# A nanobody against a Ruminococcus Asp23/Gls24 family protein

The starting design was a nanobody that laid its CDR3 along an exposed strand of the target, an Asp23/Gls24 family envelope stress response protein from an unclassified Ruminococcus, possibly one domain of it. Structures and binding effects alike were computed rather than measured, with each outcome reflecting how a predicted interface was judged.

Target sequence: MNKIDNNTESCLYMSDEVITKTVSRAACSVSGVAAIAKAPADPIKLLAGKTNCGKIKIKLNGDVLFVSIAIVLKEGASAVETAERVQSTIKSAVQNTLGMAVARVDVKIVDIEV

Starting nanobody: DVQLVESGGGLVQPGGSLRLSCAASGDIGIMIAMGWYRQAPGKQRELVATIFSSGTIAYADSVKGRFTISRDNAKNTVYLQMNSLRPEDTAVYYCNALIELRPRIEFPYWGQGTLVTVSS

A model of the two together, with the target as the first chain:
Amino acid sequence: MNKIDNNTESCLYMSDEVITKTVSRAACSVSGVAAIAKAPADPIKLLAGKTNCGKIKIKLNGDVLFVSIAIVLKEGASAVETAERVQSTIKSAVQNTLGMAVARVDVKIVDIEV
Amino acid sequence: DVQLVESGGGLVQPGGSLRLSCAASGDIGIMIAMGWYRQAPGKQRELVATIFSSGTIAYADSVKGRFTISRDNAKNTVYLQMNSLRPEDTAVYYCNALIELRPRIEFPYWGQGTLVTVSS
Repeated sequence: MNKIDNNTESCLYMSDEVITKTVSRAACSVSGVAAIAKAPADPIKLLAGKTNCGKIKIKLNGDVLFVSIAIVLKEGASAVETAERVQSTIKSAVQNTLGMAVARVDVKIVDIEV
Repeated sequence: DVQLVESGGGLVQPGGSLRLSCAASGDIGIMIAMGWYRQAPGKQRELVATIFSSGTIAYADSVKGRFTISRDNAKNTVYLQMNSLRPEDTAVYYCNALIELRPRIEFPYWGQGTLVTVSS
């Protein structure tokens, strides 16, 4: 991936939609995850509105991704164990599918499905 | 685990005041924020007020100027002073605490709720 030749970058690597779909599918595949949250987890963003913030935030710094995701847990699931599996599953999926390294995955649990 | 115990709900006339308290106990860890949500019958739970560990405070527009959130760090307790109460403030009020369970993992704890009824 080369930032200097910006008009010829691979759409597969630089598409926010492709990265977001990969992350979403990975998170939803984890046992204990009921859903990706519909609204932002941040109380200030909730009060300001809901429209511009995806439930998944992606920042690219060099060749490395920083991911933040908000999830709903299934009732009875371990919060720490499920969140750690989400972290590792996203890292593996992004690496294997997109060839990109993920520096960190922030997991925000916003609710528990009853 | 963290337990949240609310108190202070009740029946009050329009224009009256109530003060809600929520004490957090247990393995609190790193507290990110505490606050209050409410849910009226047939409506979605909505944020009322929140106070972050940094001291930053946010209010819903519907309660600004009437409600005041405050915190006693020594007691891990958050308060909601509700003045000039209106019938539309009638709801079950829930205490919420946002906790960092592990680096980069955030989890919400909820109280059982306390009923506030504003009625003549």

Numbering runs sequentially along each chain, not by an antibody scheme. In CDR3, Arg104 and Glu106 made backbone hydrogen bonds to target Val107, and Glu106 also bonded to target Ile109. Binder Leu101, Arg102, Ile105 and Phe107 met the helix spanning target Ala79 to Gln87. At another patch, CDR2 Phe52 and framework Leu47 rested against the short helix carrying target Pro43.

## Arg104Tyr, Ile105Val and Glu106Leu

These CDR3 replacements were predicted to be severely damaging, and no reliable complex emerged. Binder Arg104 and Glu106 had paired with the target strand, while Ile105 lay against target Ala83 and Gln87. Backbone bonds need no particular side chain, so altered loop shape or packing may have been responsible.

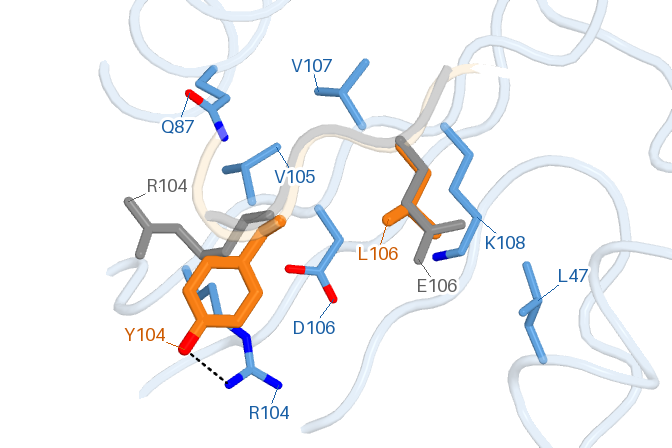
Arg104Tyr and Glu106Leu near target Arg104 to Lys108, with old side chains gray, new ones orange and target residues blue. Throughout, dashed lines are the polar contacts of just the one model drawn; some don't hold up in repeat predictions, and the text doesn't count them.

## Leu101Arg and Glu106Arg

Predicted affinity decreased sharply with this pair, and the binder's placement became uncertain. Its Leu101 had contacted target Val80, and its Glu106 target Lys108. Arginine plausibly suited neither a greasy neighbor nor a positive one, though the two effects could not be separated.

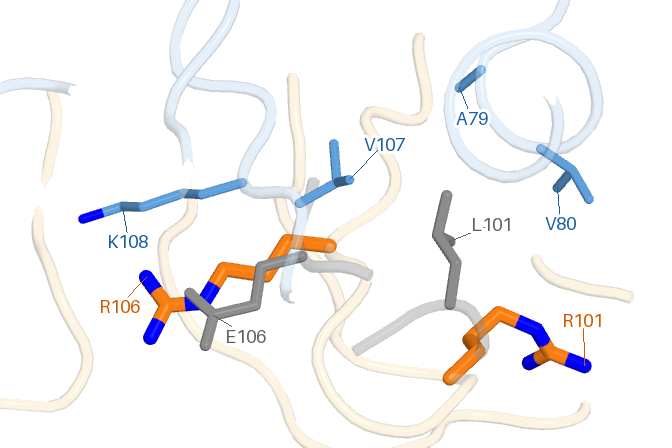
Glu106Arg and Leu101Arg with target Ala79, Val80, Val107 and Lys108.

## Phe52Val and Ala58Leu

This CDR2 candidate was far inferior by the score and had no dependable pose. Binder Phe52 had covered target Pro43 and Ile44, while Ala58 only grazed target Ile44 and Leu47. Valine may have been too short, or leucine too bulky.

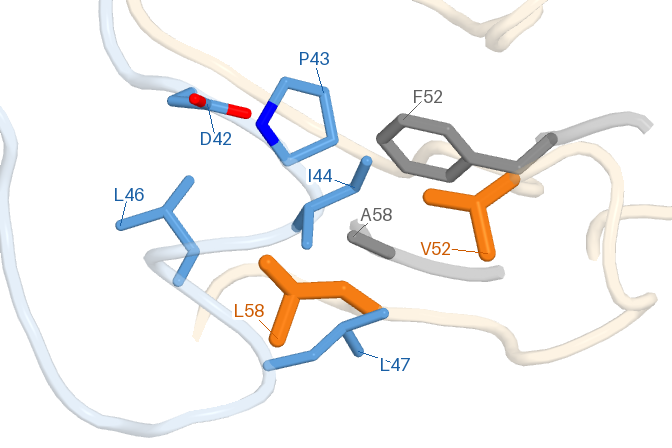
Phe52Val and Ala58Leu beside target Pro43, Ile44, Leu46 and Leu47.

## Tyr59Phe, Pro103Ile and Glu106Asn

Together these were predicted to diminish binding greatly, leaving the complex unresolved. Binder Tyr59 and Pro103 had only brushed target Leu47 and Gln87, respectively. Losing proline's rigidity or Glu106's charge beside target Lys108 could have mattered.

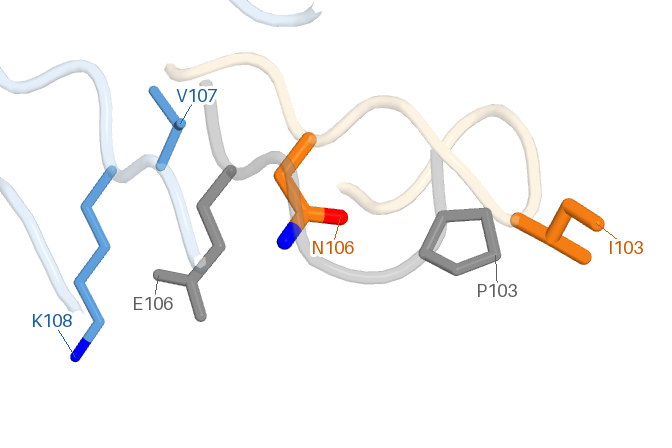
Glu106Asn and Pro103Ile, overlaid on the earlier pose, with target Val107 and Lys108.

## Phe107Trp

On its own, Phe107Trp was predicted to be highly damaging, with no convincing docking. The phenylalanine had sat among target Ala79, Ile109 and Ile112. Tryptophan is also aromatic, so its extra bulk was the likelier problem.

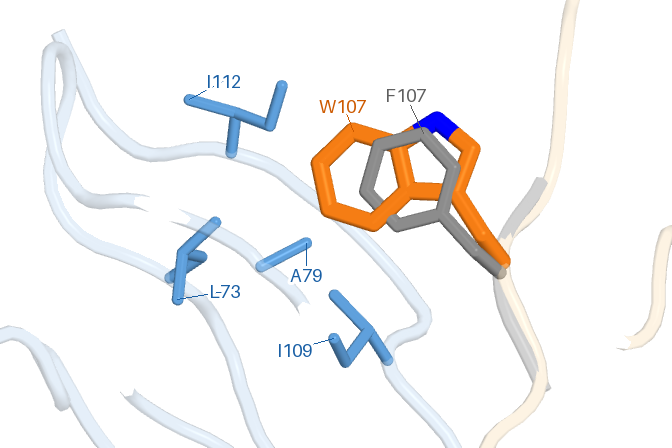
Phe107Trp among target Leu73, Ala79, Ile109 and Ile112.

## Arg102Tyr and Ile105Ser

Predicted affinity fell steeply, and the binder found no settled position. Its Arg102 had leaned on target Val80, and its Ile105 on target Ala83 and Gln87. Serine would remove much of that nonpolar cover, although the tyrosine may have shared the blame.

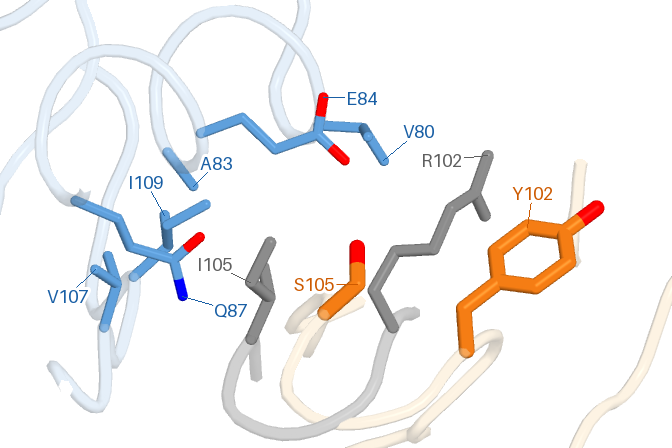
Ile105Ser and Arg102Tyr, overlaid on the earlier pose, near target Val80, Ala83, Glu84 and Gln87.

## Tyr59Leu and Arg104Glu

This candidate was much inferior by the score, again without a trustworthy complex. Binder Tyr59 had been peripheral, but binder Arg104 had lain across target Arg104 and Asp106. Glutamate might have complemented the arginine while repelling the aspartate.

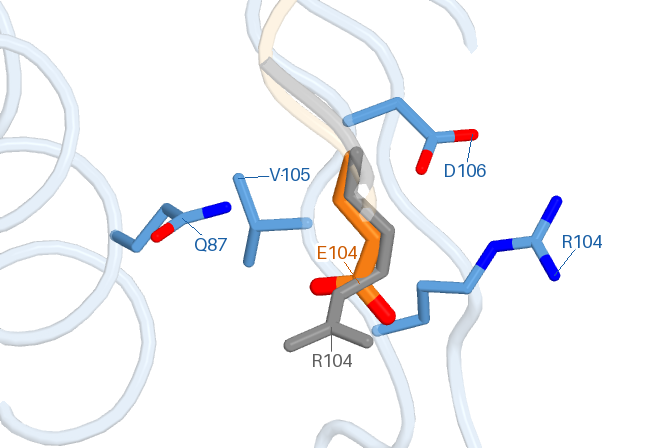
Arg104Glu beside target Gln87, Arg104, Val105 and Asp106.

## Phe52Gln, Thr56Val and Leu101Arg

The trio was predicted to diminish binding severely, and no clear pose remained. It put polar groups where binder Phe52 had met target Pro43 and Ile44 and binder Leu101 had met target Val80. Either change looked more suspect than replacing Thr56, which had only skimmed target Ile44.

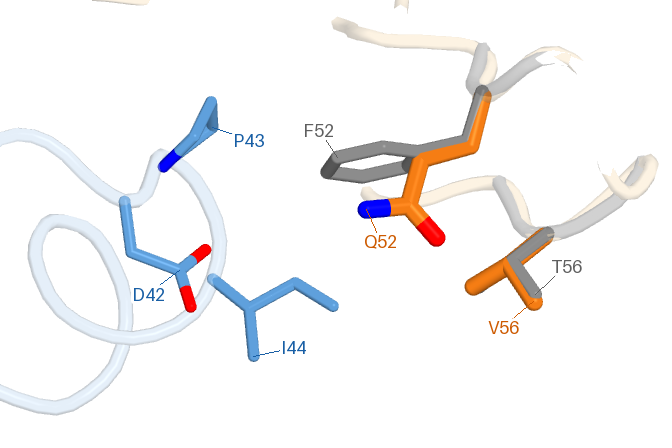
Phe52Gln and Thr56Val, overlaid on the earlier pose, with target Asp42, Pro43 and Ile44.

## Pro103Val

Predicted affinity decreased with Pro103Val. Valine kept the same marginal contact with target Gln87, and binder Arg102 even gained a salt bridge to target Glu84. The contacts did not explain the decline; perhaps proline had helped shape the loop.

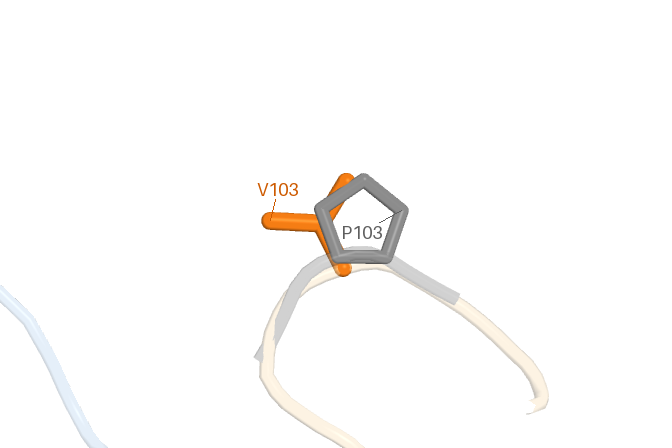
Pro103Val, with no target residue close enough to be drawn.

## Leu101Met

Leu101Met was predicted to be strongly damaging, and the complex could no longer be placed reliably. Methionine preserved hydrophobicity, so the contact with target Val80, or the loop itself, may have depended on leucine's branched shape. The starting design remained the running best.

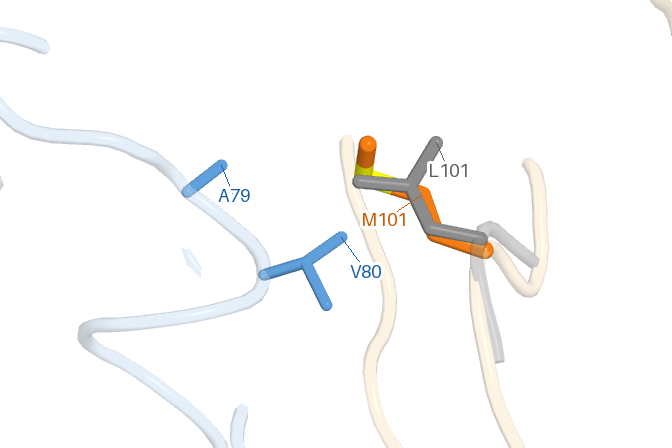
Leu101Met beside target Ala79 and Val80.

## Pro108Tyr

Pro108Tyr was predicted to boost binding greatly and became the running best. Proline had contacted target Ile109 and Val110. Tyrosine reached target Pro40, Lys108 and Val110 and, having the backbone NH that proline lacks, could extend the strand pairing; a backbone hydrogen bond to target Ile109 duly appeared.

The pose also shifted. Framework Tyr37 now met target Pro40 and hydrogen-bonded to the backbone of target Ala41, and binder Phe52 reached target Leu47. Binder Glu106 lost its contact with target Lys108.

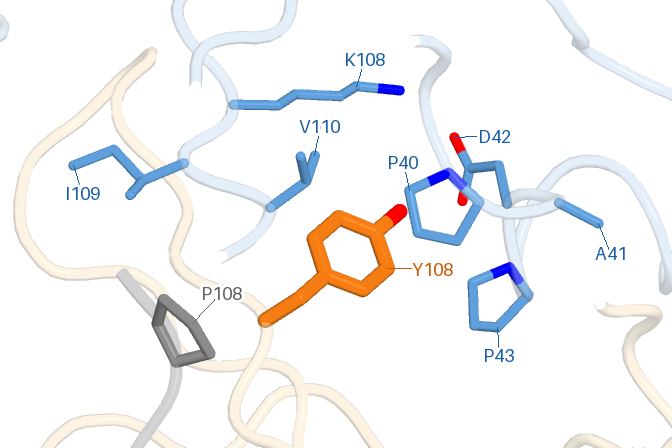
Pro108Tyr with target Pro40 to Pro43 and Lys108 to Val110.

## Tyr108Glu

Against the new running best, Tyr108Glu was far inferior by the score. The backbone bond to target Ile109 survived, but the contacts with target Pro40, Lys108 and Val110 vanished. Binder Tyr37 lost its hold on the target, and binder Leu47 left target Pro43. The backbone bond was evidently not enough, suggesting that the ring helped seat the framework.

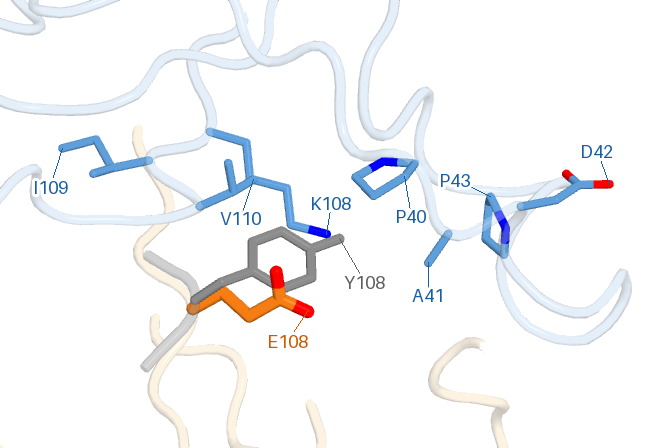
Tyr108Glu with target Pro40 to Pro43 and Lys108 to Val110.

## Arg104His

Arg104His was predicted to be tolerated, leaving the running best in place. Histidine kept the backbone bond to target Val107 and the contacts with target Arg104 and Asp106. It also removed a close approach of like charges and hydrogen-bonded to that aspartate, without a clear net benefit.

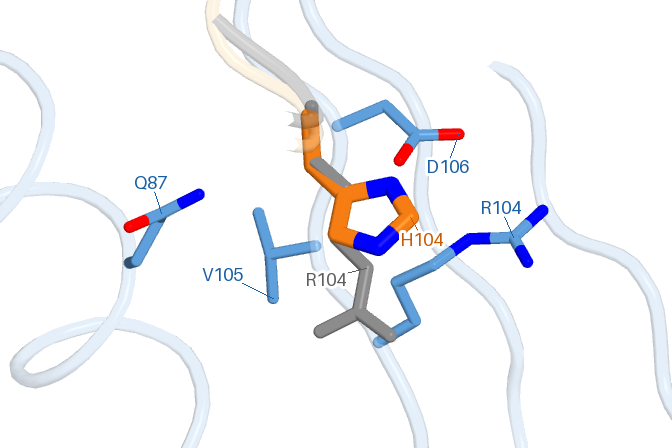
Arg104His beside target Gln87, Arg104, Val105 and Asp106.

## Arg104Met

Predicted affinity was essentially unchanged by Arg104Met, which was not carried forward. Methionine preserved the same packing and backbone bond, and framework Gln44 gained a hydrogen bond to target Lys38. In this pose, binder position 104 apparently needed no charge.

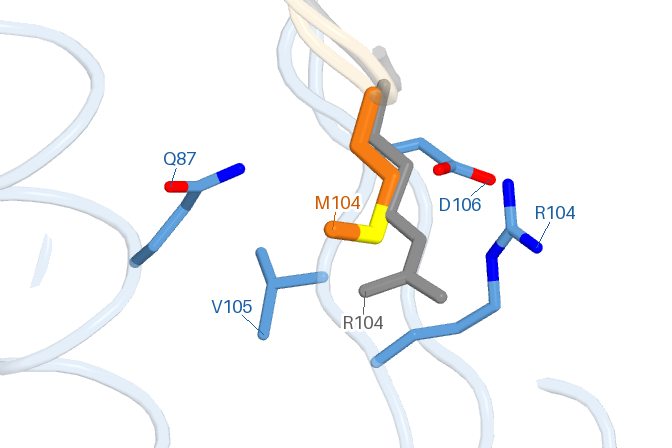
Arg104Met beside target Gln87, Arg104, Val105 and Asp106.

## Tyr59Asn, Phe107Val and Tyr108Ile

This combination was predicted to be very damaging. Binder Asn59 lost a faint contact with target Leu46, and binder Val107 kept target Ile109 but not Ala79 or Ile112. Binder Ile108 retained its backbone bond and target Val110 but missed Pro40 and Lys108.

Elsewhere, binder Tyr37, Leu47 and Thr50 lost packing against target Pro40, Leu46 and Pro43, respectively. The shorter CDR3 side chains probably filled their sites poorly, though no replacement was isolated.

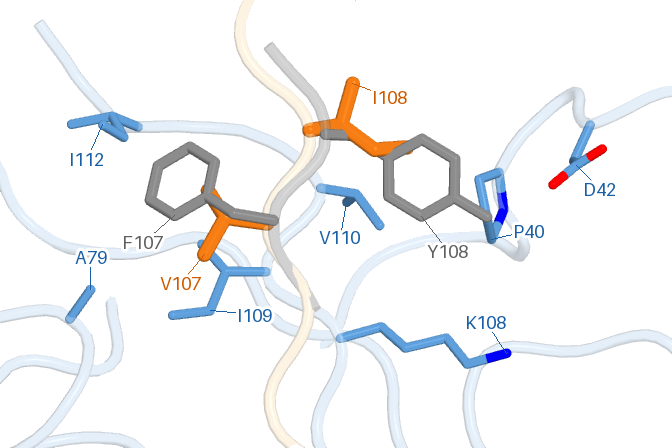
Tyr108Ile and Phe107Val with target Pro40, Ala79, Ile109, Val110 and Ile112.

## Phe52Leu, Arg104His and Phe107Met

Predicted affinity increased, and all three replacements entered the running best. Binder Leu52 kept target Ile44 and Leu47 but released Pro43, while Met107 kept target Ile109 and Ile112 but released Ala79. His104 again hydrogen-bonded to target Asp106, and Tyr108 lost target Lys108.

Histidine alone had been neutral, so the gain may have come from a better fit of the nonaromatic side chains or from the combination. The contacts did not settle it.

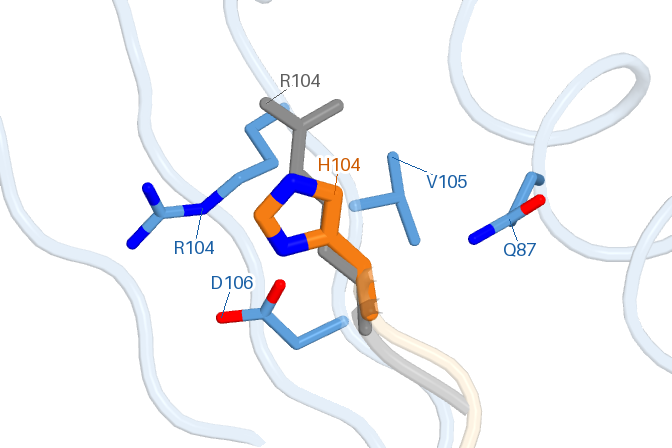
Arg104His with target Gln87, Arg104, Val105 and Asp106.

## Ile28Leu and Ile30Asn

This CDR1 pair was predicted to be advantageous and was carried forward. Neither position touched the target consistently, before or after, so any effect was presumably indirect, perhaps through loop conformation.

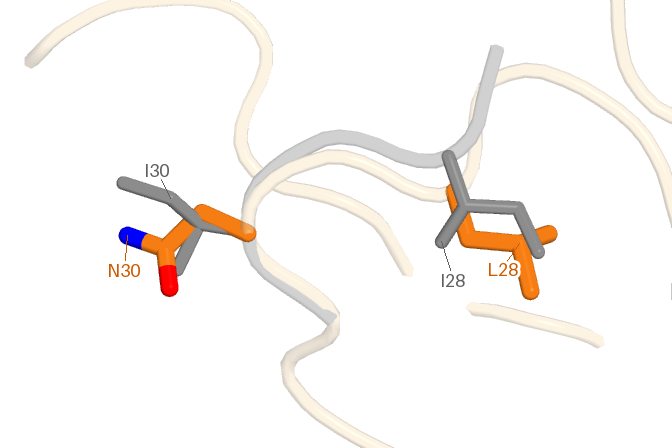
Ile28Leu and Ile30Asn, with no target residue close enough to be drawn.

## Thr56His

Thr56His was neither superior nor inferior by the score and was not retained. Both side chains rested against target Leu47, so the imidazole seemed to add little.

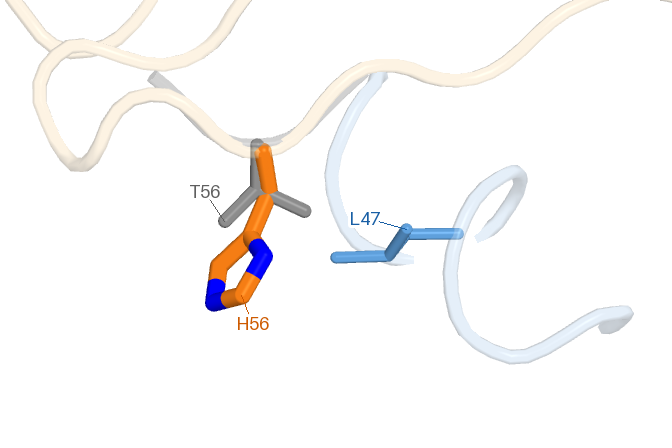
Thr56His beside target Leu47.

## The resulting design

The best design overall carried Ile28Leu, Ile30Asn, Phe52Leu, Arg104His, Phe107Met and Pro108Tyr. It was far superior to the start by the score, and its interface was predicted with confidence.

Final nanobody: DVQLVESGGGLVQPGGSLRLSCAASGDLGNMIAMGWYRQAPGKQRELVATILSSGTIAYADSVKGRFTISRDNAKNTVYLQMNSLRPEDTAVYYCNALIELRPHIEMYYWGQGTLVTVSS

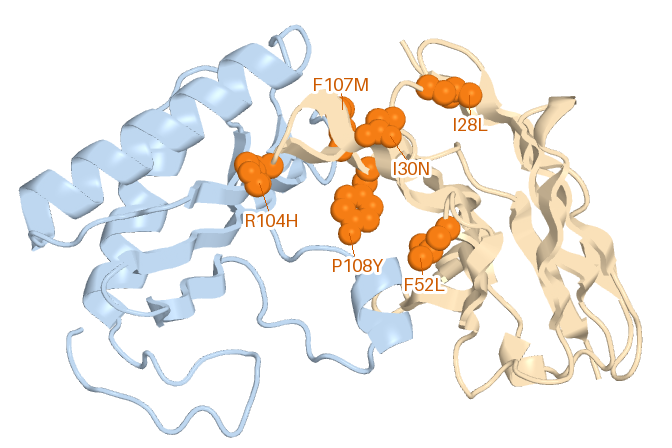
The final complex, with the target pale blue, the binder pale orange and side chains that differ from the start as orange spheres.

## What this target wants

The predictions favored a CDR3 whose positions 104, 106 and 108 paired through the backbone with target Val107 and Ile109. The clearest gain was tyrosine at binder 108, covering target Pro40 and Val110, with framework Tyr37 and Trp110 also meeting Pro40. Binder 104 accepted arginine, histidine or methionine in that pose.

Around the strand, the favored designs kept nonpolar side chains of the right size: binder Leu101 against target Val80, Ile105 against Ala83, and methionine or phenylalanine at 107 against Ile109 and Ile112. Leucine or phenylalanine at binder 52 suited target Ile44 and Leu47.

Single replacements argued against tryptophan at binder 107, methionine at 101, valine at 103, and proline or glutamate at 108. Binder Glu106 and Ile105 were changed only in combinations, all predicted to be damaging, so keeping them was the cautious choice rather than a demonstrated requirement.